The target is Ubiquitin-related modifier 1 homolog from Strongyloides.

Target sequence: MEVELQFGGGVEMIFNNQKSIKINLDNNKKWTVKDILEWLLENLMKDCETPEIFIVNGNVRPGILVLINDCDWEILDGVNTVINNNDVITFISTLHGG

Starting minibinder: MAERLGVSEKEYRLYVRVLLFYVRQLLKGKSREEARRAVRRASKKFAKHIRKLIVREAFKEAEKRPPREIYREYMKLLIEFLREEAQ

The two are predicted to dock like this:
């Protein structure tokens, strides 16, 4: 299962200023946004000294905009939103973006 | 405003999010019919309290002016909501 992750407003600094990263996930399991946040902590962010600028207590830090295929996750199921093949998830911090 | 629509502050914030989703579809080059279909499809997943009134009013508001102007205006509001929630 392939998913595109997009970052903005400063979150991309955790990922070496990459604004888009394509990841491959196990297709034999259901993936929610919550599962993807856990995956990020264990994989792309395992050496991050300050993960709390993005992820806190299994959720995004307050003040981060989350879109799934351009749809605000608050319209969907929040952290429980199911992610499918070729979905695009966007994370944009509003606290440092001007 | 929430008062003008007769909805709660929580519902008004959902209205802004629905409106921005619709406008994003238009800015990507989708027709109005395609964009409306996308919004209605996303809204059905909730069965939870996104009233048809909110979707209908978002479409009306978003069509009053060019999509870029609506987007700019309502993104400012969304950013304010997110910053308030972060305090």
């Amino acid at each position: 299962m392939e998913v595109e992750l997009q970052f903005g407003g400063g979150v991309e600094m955790i990922f070496n200023n990459q604004k888009s990263i394509k990841i491959n996930l196990d297709n034999n399991k259901k993936w929610t946004v919550k599962d993807i946040l856990e995956w990020l902590l264990e994989n792309l962010m395992k050496d991050c000294e300050t993960p709390e600028i993005f992820i806190v207590n299994g959720n995004v830090r307050p003040g981060i905009l989350v879109l799934i295929n351009d749809c605000d996750w608050e319209i969907l199921d929040g952290v429980n939103t199911v992610i499918n093949n070729n979905d695009v998830i966007t994370f944009i911090s509003t606290l440092h973006g001007g | 405003m929430a008062e003008r629509l007769g909805v709660s502050e929580k519902e008004y914030r959902l209205y802004v999010r629905v409106l921005l989703f619709y406008v994003r579809q238009l800015l990507k080059g989708k027709s109005r019919e395609e964009a409306r279909r996308a919004v209605r499809r996303a809204s059905k997943k909730f069965a939870k309290h996104i009233r048809k009134l909110i979707v209908r009013e978002a479409f009306k508001e978003a069509e009053k002016r060019p999509p870029r102007e609506i987007y700019r205006e309502y993104m400012k509001l969304l950013i304010e909501f997110l910053r308030e929630e972060a305090q």

All structures and binding outcomes here are computed predictions, and none has been tested by experiment.

## Round 1: R24Q/K28R

On the binder's first helix, Arg24 lies against target Leu67 and Asp70 and hydrogen-bonds to the Asp70 backbone, while Lys28 forms a salt bridge with that aspartate. R24Q/K28R is predicted to impair binding severely, so the starting design remains the reference, the best so far.

The variant cannot be placed reliably on the target. Shorter, uncharged glutamine may fail to hold Asp70, but either mutation could be responsible.

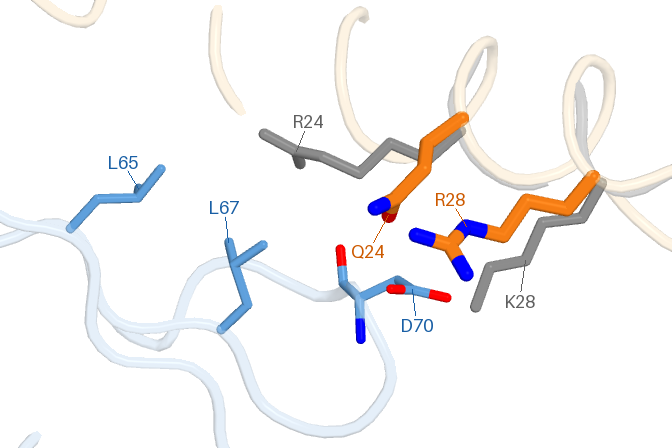
R24Q/K28R overlaid on the reference pose, with old side chains gray, new ones orange, and target Leu65, Leu67 and Asp70 blue. In every panel, a dashed line is a polar contact in that particular model; the text goes by what most predictions agree on, which may be fewer bonds.

## Round 2: L14M/L78Y

Binder Leu14 only grazes target Glu74, and Leu78, on helix 4, brushes target Leu65 and Asp72. Changing them to methionine and tyrosine impairs predicted binding.

Met14 meets target Glu74 and Ile75, Tyr78 rests on Leu65 and hydrogen-bonds to Asp72, and binder Lys48 gains a salt bridge and backbone hydrogen bond with Glu74. These added contacts do not explain the setback.

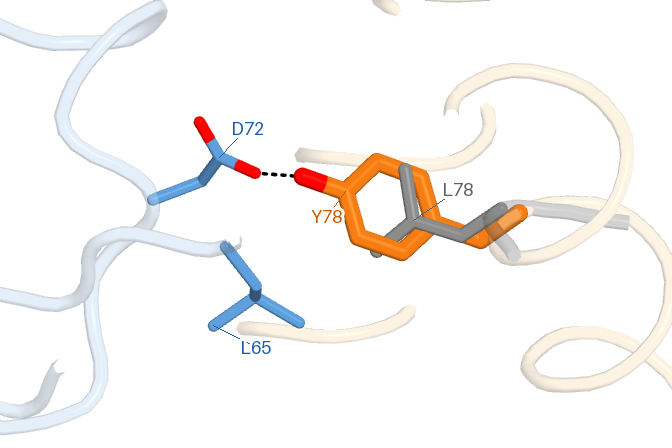
L78Y beside target Leu65 and Asp72.

## Round 3: R51A

Arg51, on binder helix 3, has no lasting contact with the target. Trimming it to alanine is predicted to improve binding, and R51A enters the reference.

Ala51 makes no steady contact either. Elsewhere, binder loop residue Lys45 gains a salt bridge to target Asp77, while its neighbor Phe46 leaves target Leu76. The benefit may come indirectly, through a shift of this loop.

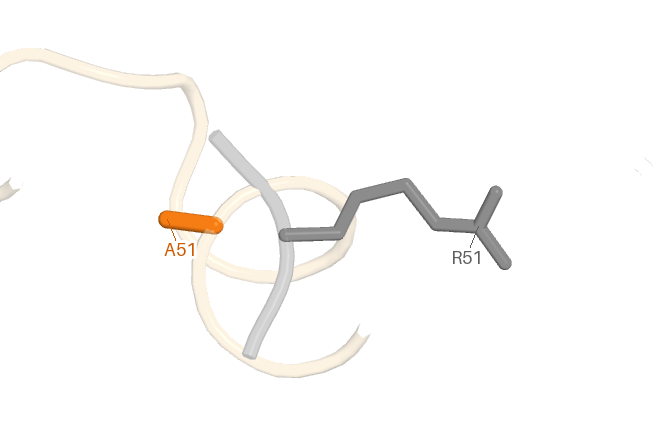
R51A, with no target residue near enough to draw.

## Round 4: L82Y

Leu82, on binder helix 4, nestles against target Gly63, Leu65 and Thr94. With tyrosine here, predicted binding is sharply impaired.

Tyr82 keeps Gly63 and Leu65 but loses Thr94. Binder Arg83 also loses its hydrogen bond to the Thr94 backbone, and Ala86 parts from target Pro62. The larger ring probably fits poorly and displaces the end of the helix.

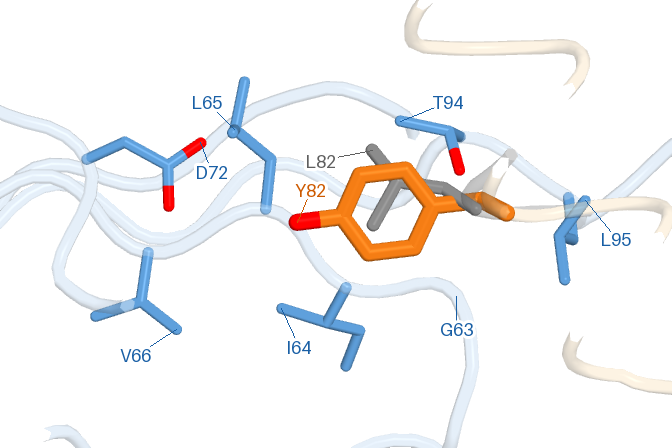
L82Y among target Gly63, Leu65, Thr94 and their neighbors.

## Round 5: L78F/L82W

Aromatic rings replace binder Leu78, at the fringe of target Leu65 and Asp72, and Leu82, seated on Gly63, Leu65 and Thr94. The pair is predicted to impair binding greatly.

No trustworthy bound arrangement emerges. Crowding by tryptophan would agree with round 4, although Phe78 may contribute.

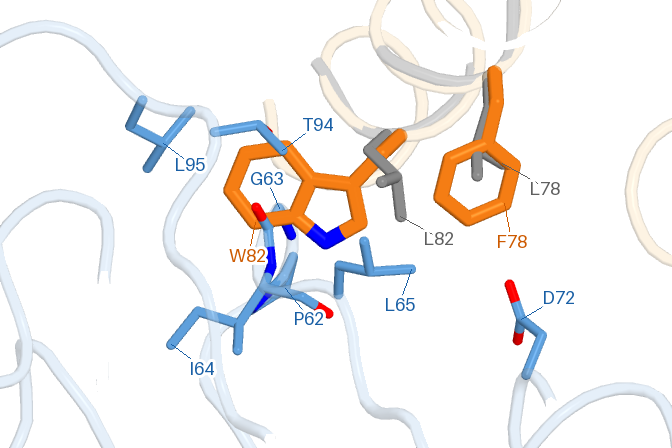
L78F/L82W overlaid on the reference pose, near target Gly63, Leu65, Asp72 and Thr94.

## Round 6: F21Y/S43T

Binder Phe21, on helix 1, lies against target Asp70 and Cys71, while Ser43, on helix 2, skims target Ile75. F21Y/S43T improves predicted binding, and both mutations carry forward.

Tyr21 and Thr43 keep the same partners, so the contacts offer no clear explanation. A hydroxyl on the ring may suit this polar target loop, but its effect cannot be separated from the threonine's.

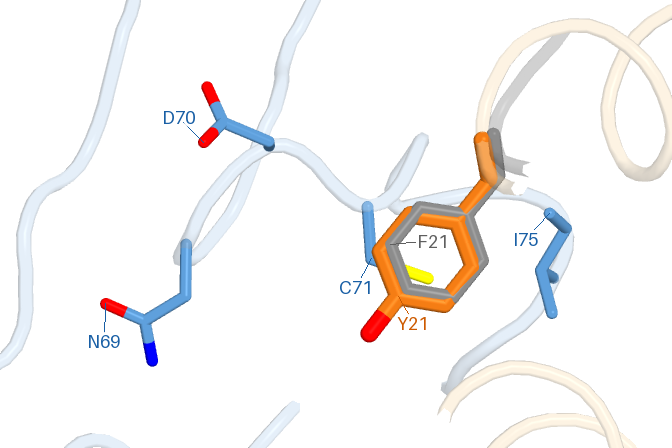
F21Y beside target Asn69, Asp70, Cys71 and Ile75.

## Round 7: A42P/L82I

Binder Ala42, on helix 2, lightly touches target Cys71, Ile75 and Leu76, and Leu82 sits on target Gly63, Leu65 and Thr94. Substituting proline and isoleucine is predicted to impair binding badly.

Pro42 presses on Ile75, and Ile82 retains leucine's partners. Proline can disrupt a helix, and isoleucine branches closer to the backbone than leucine, so either could spoil the local shape.

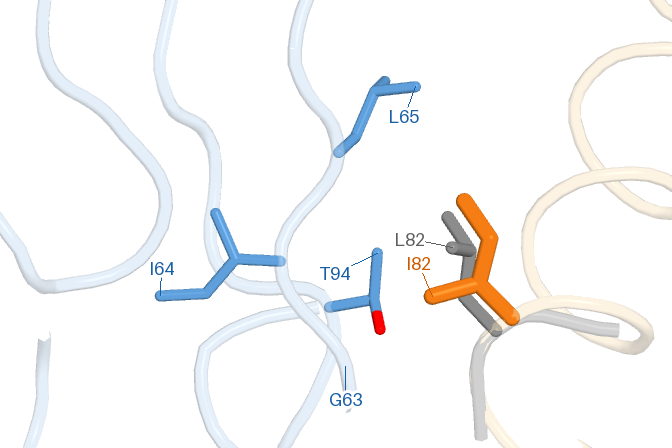
L82I against target Gly63, Ile64, Leu65 and Thr94.

## Round 8: M1G/R41K

Neither Met1, at the binder's N-terminus, nor Arg41, on helix 2, engages the target consistently. M1G/R41K is predicted to improve binding and joins R51A and F21Y/S43T in the reference.

Gly1 and Lys41 are just as detached, which leaves the gain unexplained.

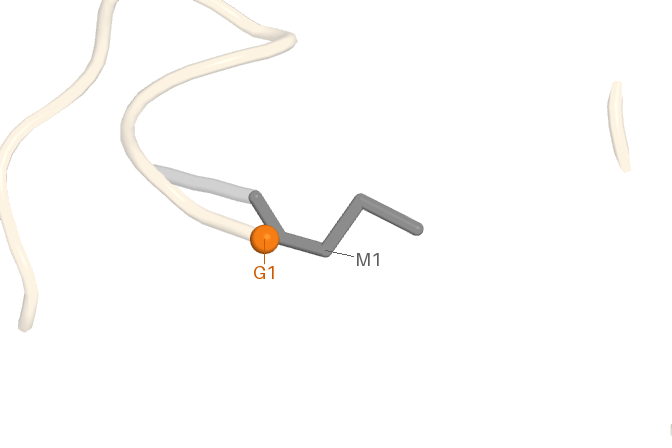
M1G, with no target residue within drawing range.

## Round 9: L14H

In the current reference, Leu14 on binder helix 1 rests against target Ile75. Histidine in its place strongly impairs predicted binding.

His14 leaves Ile75 and only grazes Glu74. Binder Arg24 also loses target Leu67, and binder Lys45 loses its hold on Leu76. A polar ring is probably a poor substitute for leucine's close, hydrophobic fit with Ile75.

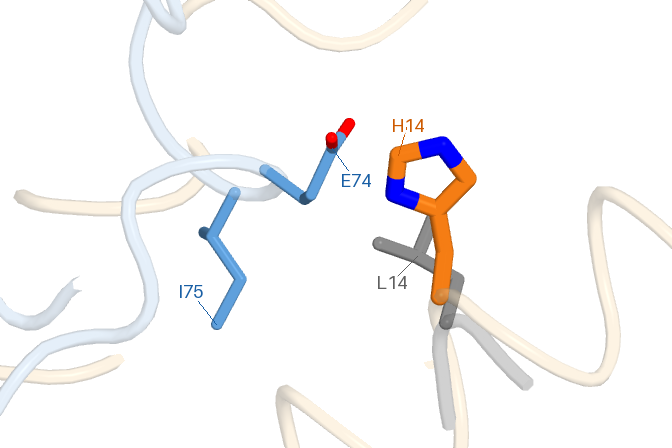
L14H near target Glu74 and Ile75.

## Round 10: L14Y/F46L

Binder Leu14 and loop residue Phe46 both lean on target Ile75 in the reference. The prediction for L14Y/F46L is heavily impaired binding.

Tyr14 stays on Ile75 and hydrogen-bonds to its backbone, but Leu46 has no steady partner, and binder Leu78 slips off target Leu65. The lost hydrophobic packing may outweigh the new bond, though neither mutation is tested alone.

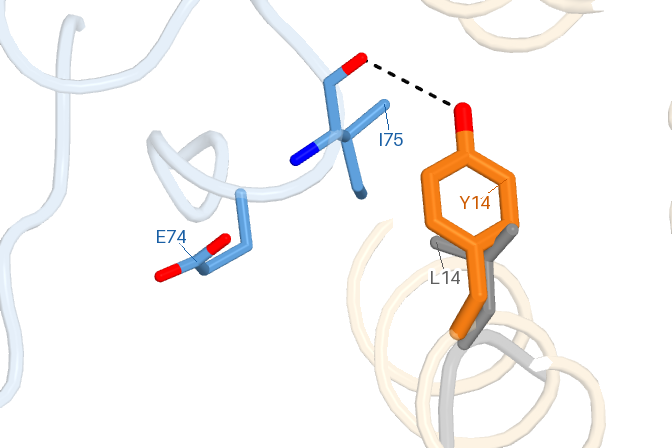
L14Y near target Glu74 and Ile75.

## Round 11: Y21K/R83Q

Binder Tyr21 covers target Asp70 and Cys71. On helix 4, Arg83 lies along target Thr94, hydrogen-bonding to its backbone and to His96. Switching to lysine and glutamine is predicted to impair binding severely.

Lys21 keeps only Cys71, and Gln83 merely brushes Thr94 and Leu95. Binder Arg24 loses its bond to the Asp70 backbone, and Leu78 leaves target Leu65. Both helices seem to loosen, plausibly because lysine lacks the ring's broad face and glutamine lacks arginine's reach.

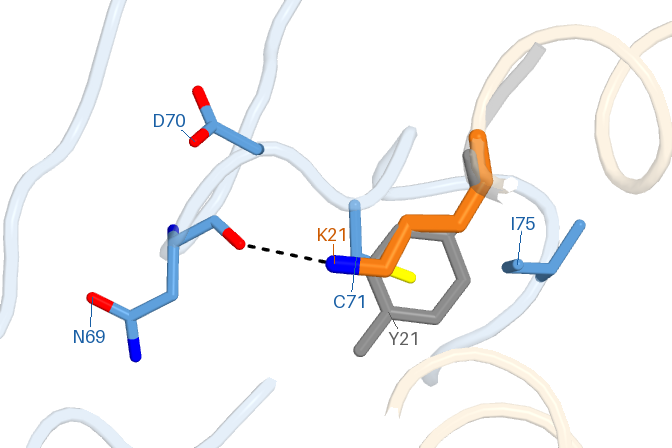
Y21K beside target Asn69, Asp70, Cys71 and Ile75.

## Round 12: K45I/A86L

Binder Lys45 touches target Leu76, hydrogen-bonds to its backbone and forms a salt bridge with Asp77. Ala86, late in binder helix 4, tucks against target Pro62 and Leu95. K45I/A86L greatly impairs predicted binding.

Ile45 disengages, while Leu86 keeps alanine's partners and adds Gly63. Isoleucine cannot reproduce lysine's polar bonds, and leucine may be too bulky here; either could account for the result.

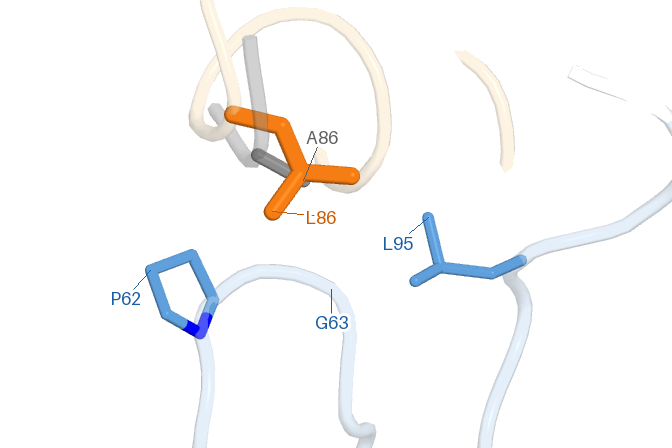
A86L against target Pro62, Gly63 and Leu95.

## Round 13: K45Q/I79T

Binder Lys45, which holds target Leu76 and Asp77, becomes glutamine, and Ile79, which meets target Thr94 from helix 4, becomes threonine. Predicted binding is essentially unchanged, and the reference stays.

Gln45 only skims Asp77, while Thr79 still meets Thr94. Unless the mutations offset each other, the salt bridge appears dispensable, so its loss alone is unlikely to explain round 12.

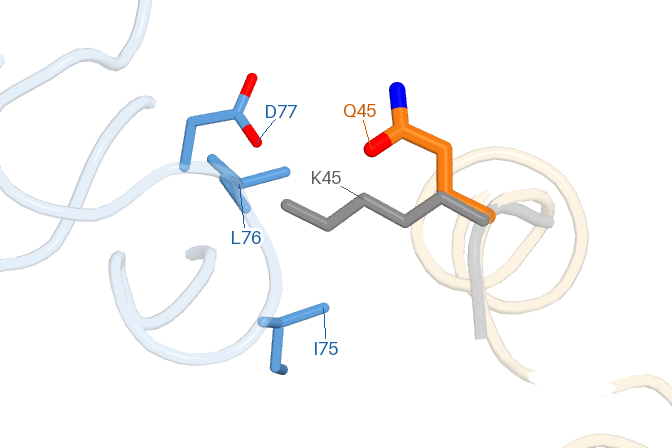
K45Q near target Ile75, Leu76 and Asp77.

## Round 14: K45I/L82T

This round changes binder Lys45, the partner of target Leu76 and Asp77, together with Leu82, which covers target Gly63, Leu65 and Thr94. Binding is predicted to be sharply impaired.

Ile45 touches Leu76 without the polar bonds, and Thr82 keeps leucine's neighbors. Small, polar threonine may fit that patch poorly, but K45I is shared with round 12 and could also be to blame.

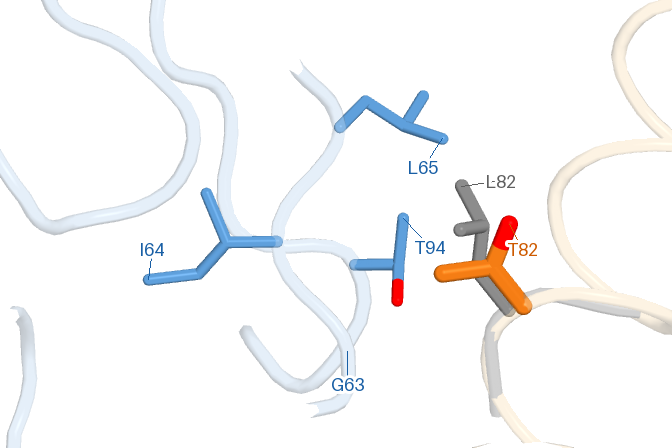
L82T against target Gly63, Ile64, Leu65 and Thr94.

## Round 15: L14S

Serine replaces binder Leu14, which leans on target Ile75. The mutation is predicted to impair binding, though less than histidine does.

Ser14 hardly reaches Ile75, and binder Leu78 comes away from target Leu65. Serine presumably gives up leucine's hydrophobic fit while being easier to accommodate than a ring.

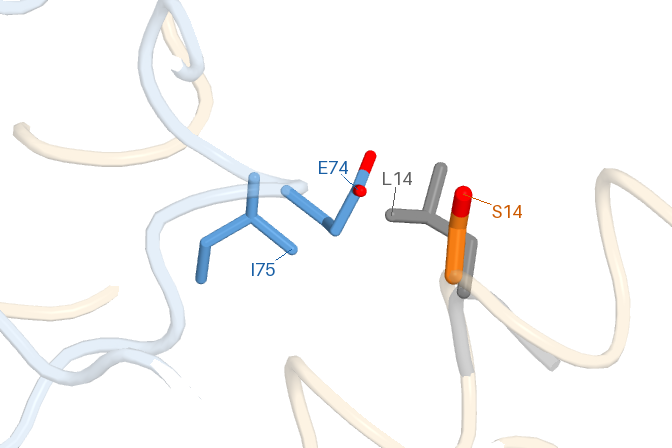
L14S near target Glu74 and Ile75.

## Round 16: R17H/M75Y

Binder Arg17 stretches from helix 1 across target Asp72, Glu74 and Ile75, forming a salt bridge with Asp72. Binder Met75, on helix 4, grazes target Leu65. R17H/M75Y impairs predicted binding by a wide margin.

His17 keeps the same neighbors but trades the salt bridge for a hydrogen bond, and Tyr75 settles on Leu65. Losing a positive charge beside acidic residues is a likely cost, although the tyrosine may share responsibility.

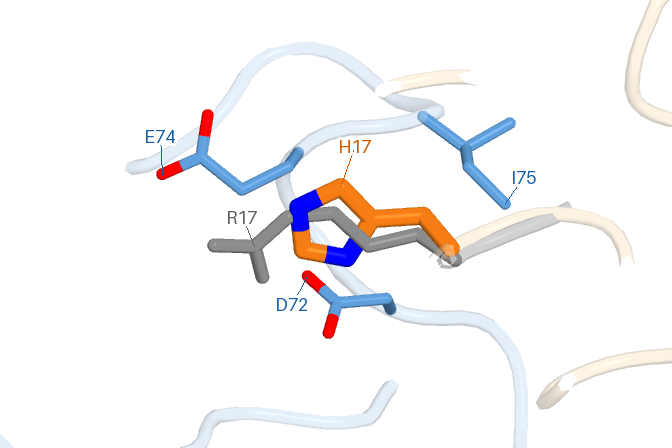
R17H beside target Asp72, Glu74 and Ile75.

## Round 17: A42M/A86R

Binder Ala42 sits at the edge of target Cys71, Ile75 and Leu76, and Ala86 fits against target Pro62 and Leu95. Enlarging them to methionine and arginine is predicted to impair binding severely.

Met42 rests on Cys71, Arg86 finds no stable partner, and binder Leu78 loses target Leu65. A long, charged side chain probably suits alanine's nonpolar site poorly, though Met42 may also matter.

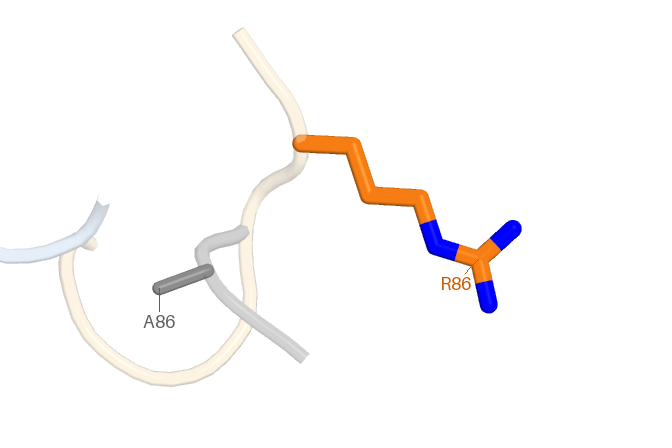
A86R with the reference binder overlaid on the new pose, and no target residue close enough to draw.

## What this target wants

The best design is the round 8 reference, M1G/F21Y/R41K/S43T/R51A. Its interface is modelled with confidence, and its predicted binding is greatly improved over the start.

Final sequence: GAERLGVSEKEYRLYVRVLLYYVRQLLKGKSREEARRAVRKATKKFAKHIAKLIVREAFKEAEKRPPREIYREYMKLLIEFLREEAQ

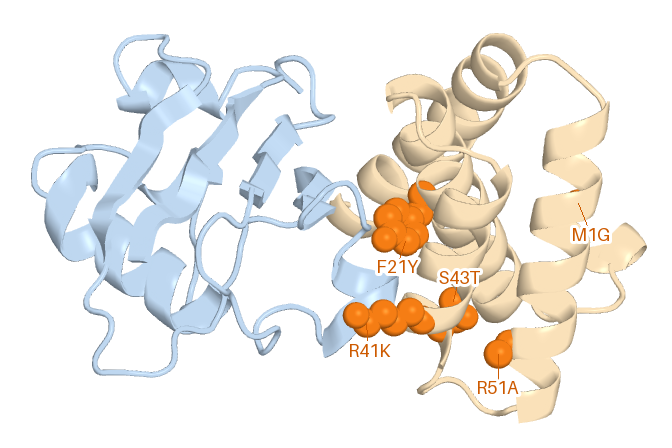
The final complex, with the target pale blue, the binder pale orange and side chains changed from the start as orange spheres.

The predictions favor a first helix that meets the target's acidic loop with positive charge: Arg17 at target Asp72, and Arg24 and Lys28 at target Asp70. Between them, they favor an aromatic ring at binder position 21, over Asp70 and Cys71. Target Ile75 is served by hydrophobic partners, namely binder Leu14, Val18 and Phe46, and polar replacements at 14 fare poorly even alone.

On helix 4, the preference is for leucine at 82 against target Gly63, Leu65 and Thr94, with Leu78 alongside, Arg83 bonding to target Thr94 and His96, and a small residue at 86 beside target Pro62 and Leu95. Binder positions 45 and 79 tolerate glutamine and threonine together.

The predictions argue against a bulky ring at 82 and, on the weaker evidence of paired mutations, against other substitutes there, large residues at 86, proline in helix 2, isoleucine at 45 and removing the interface arginines. Extra contacts do not ensure better predicted binding: the gains here come from conservative changes and from positions off the interface, with the central contacts preserved.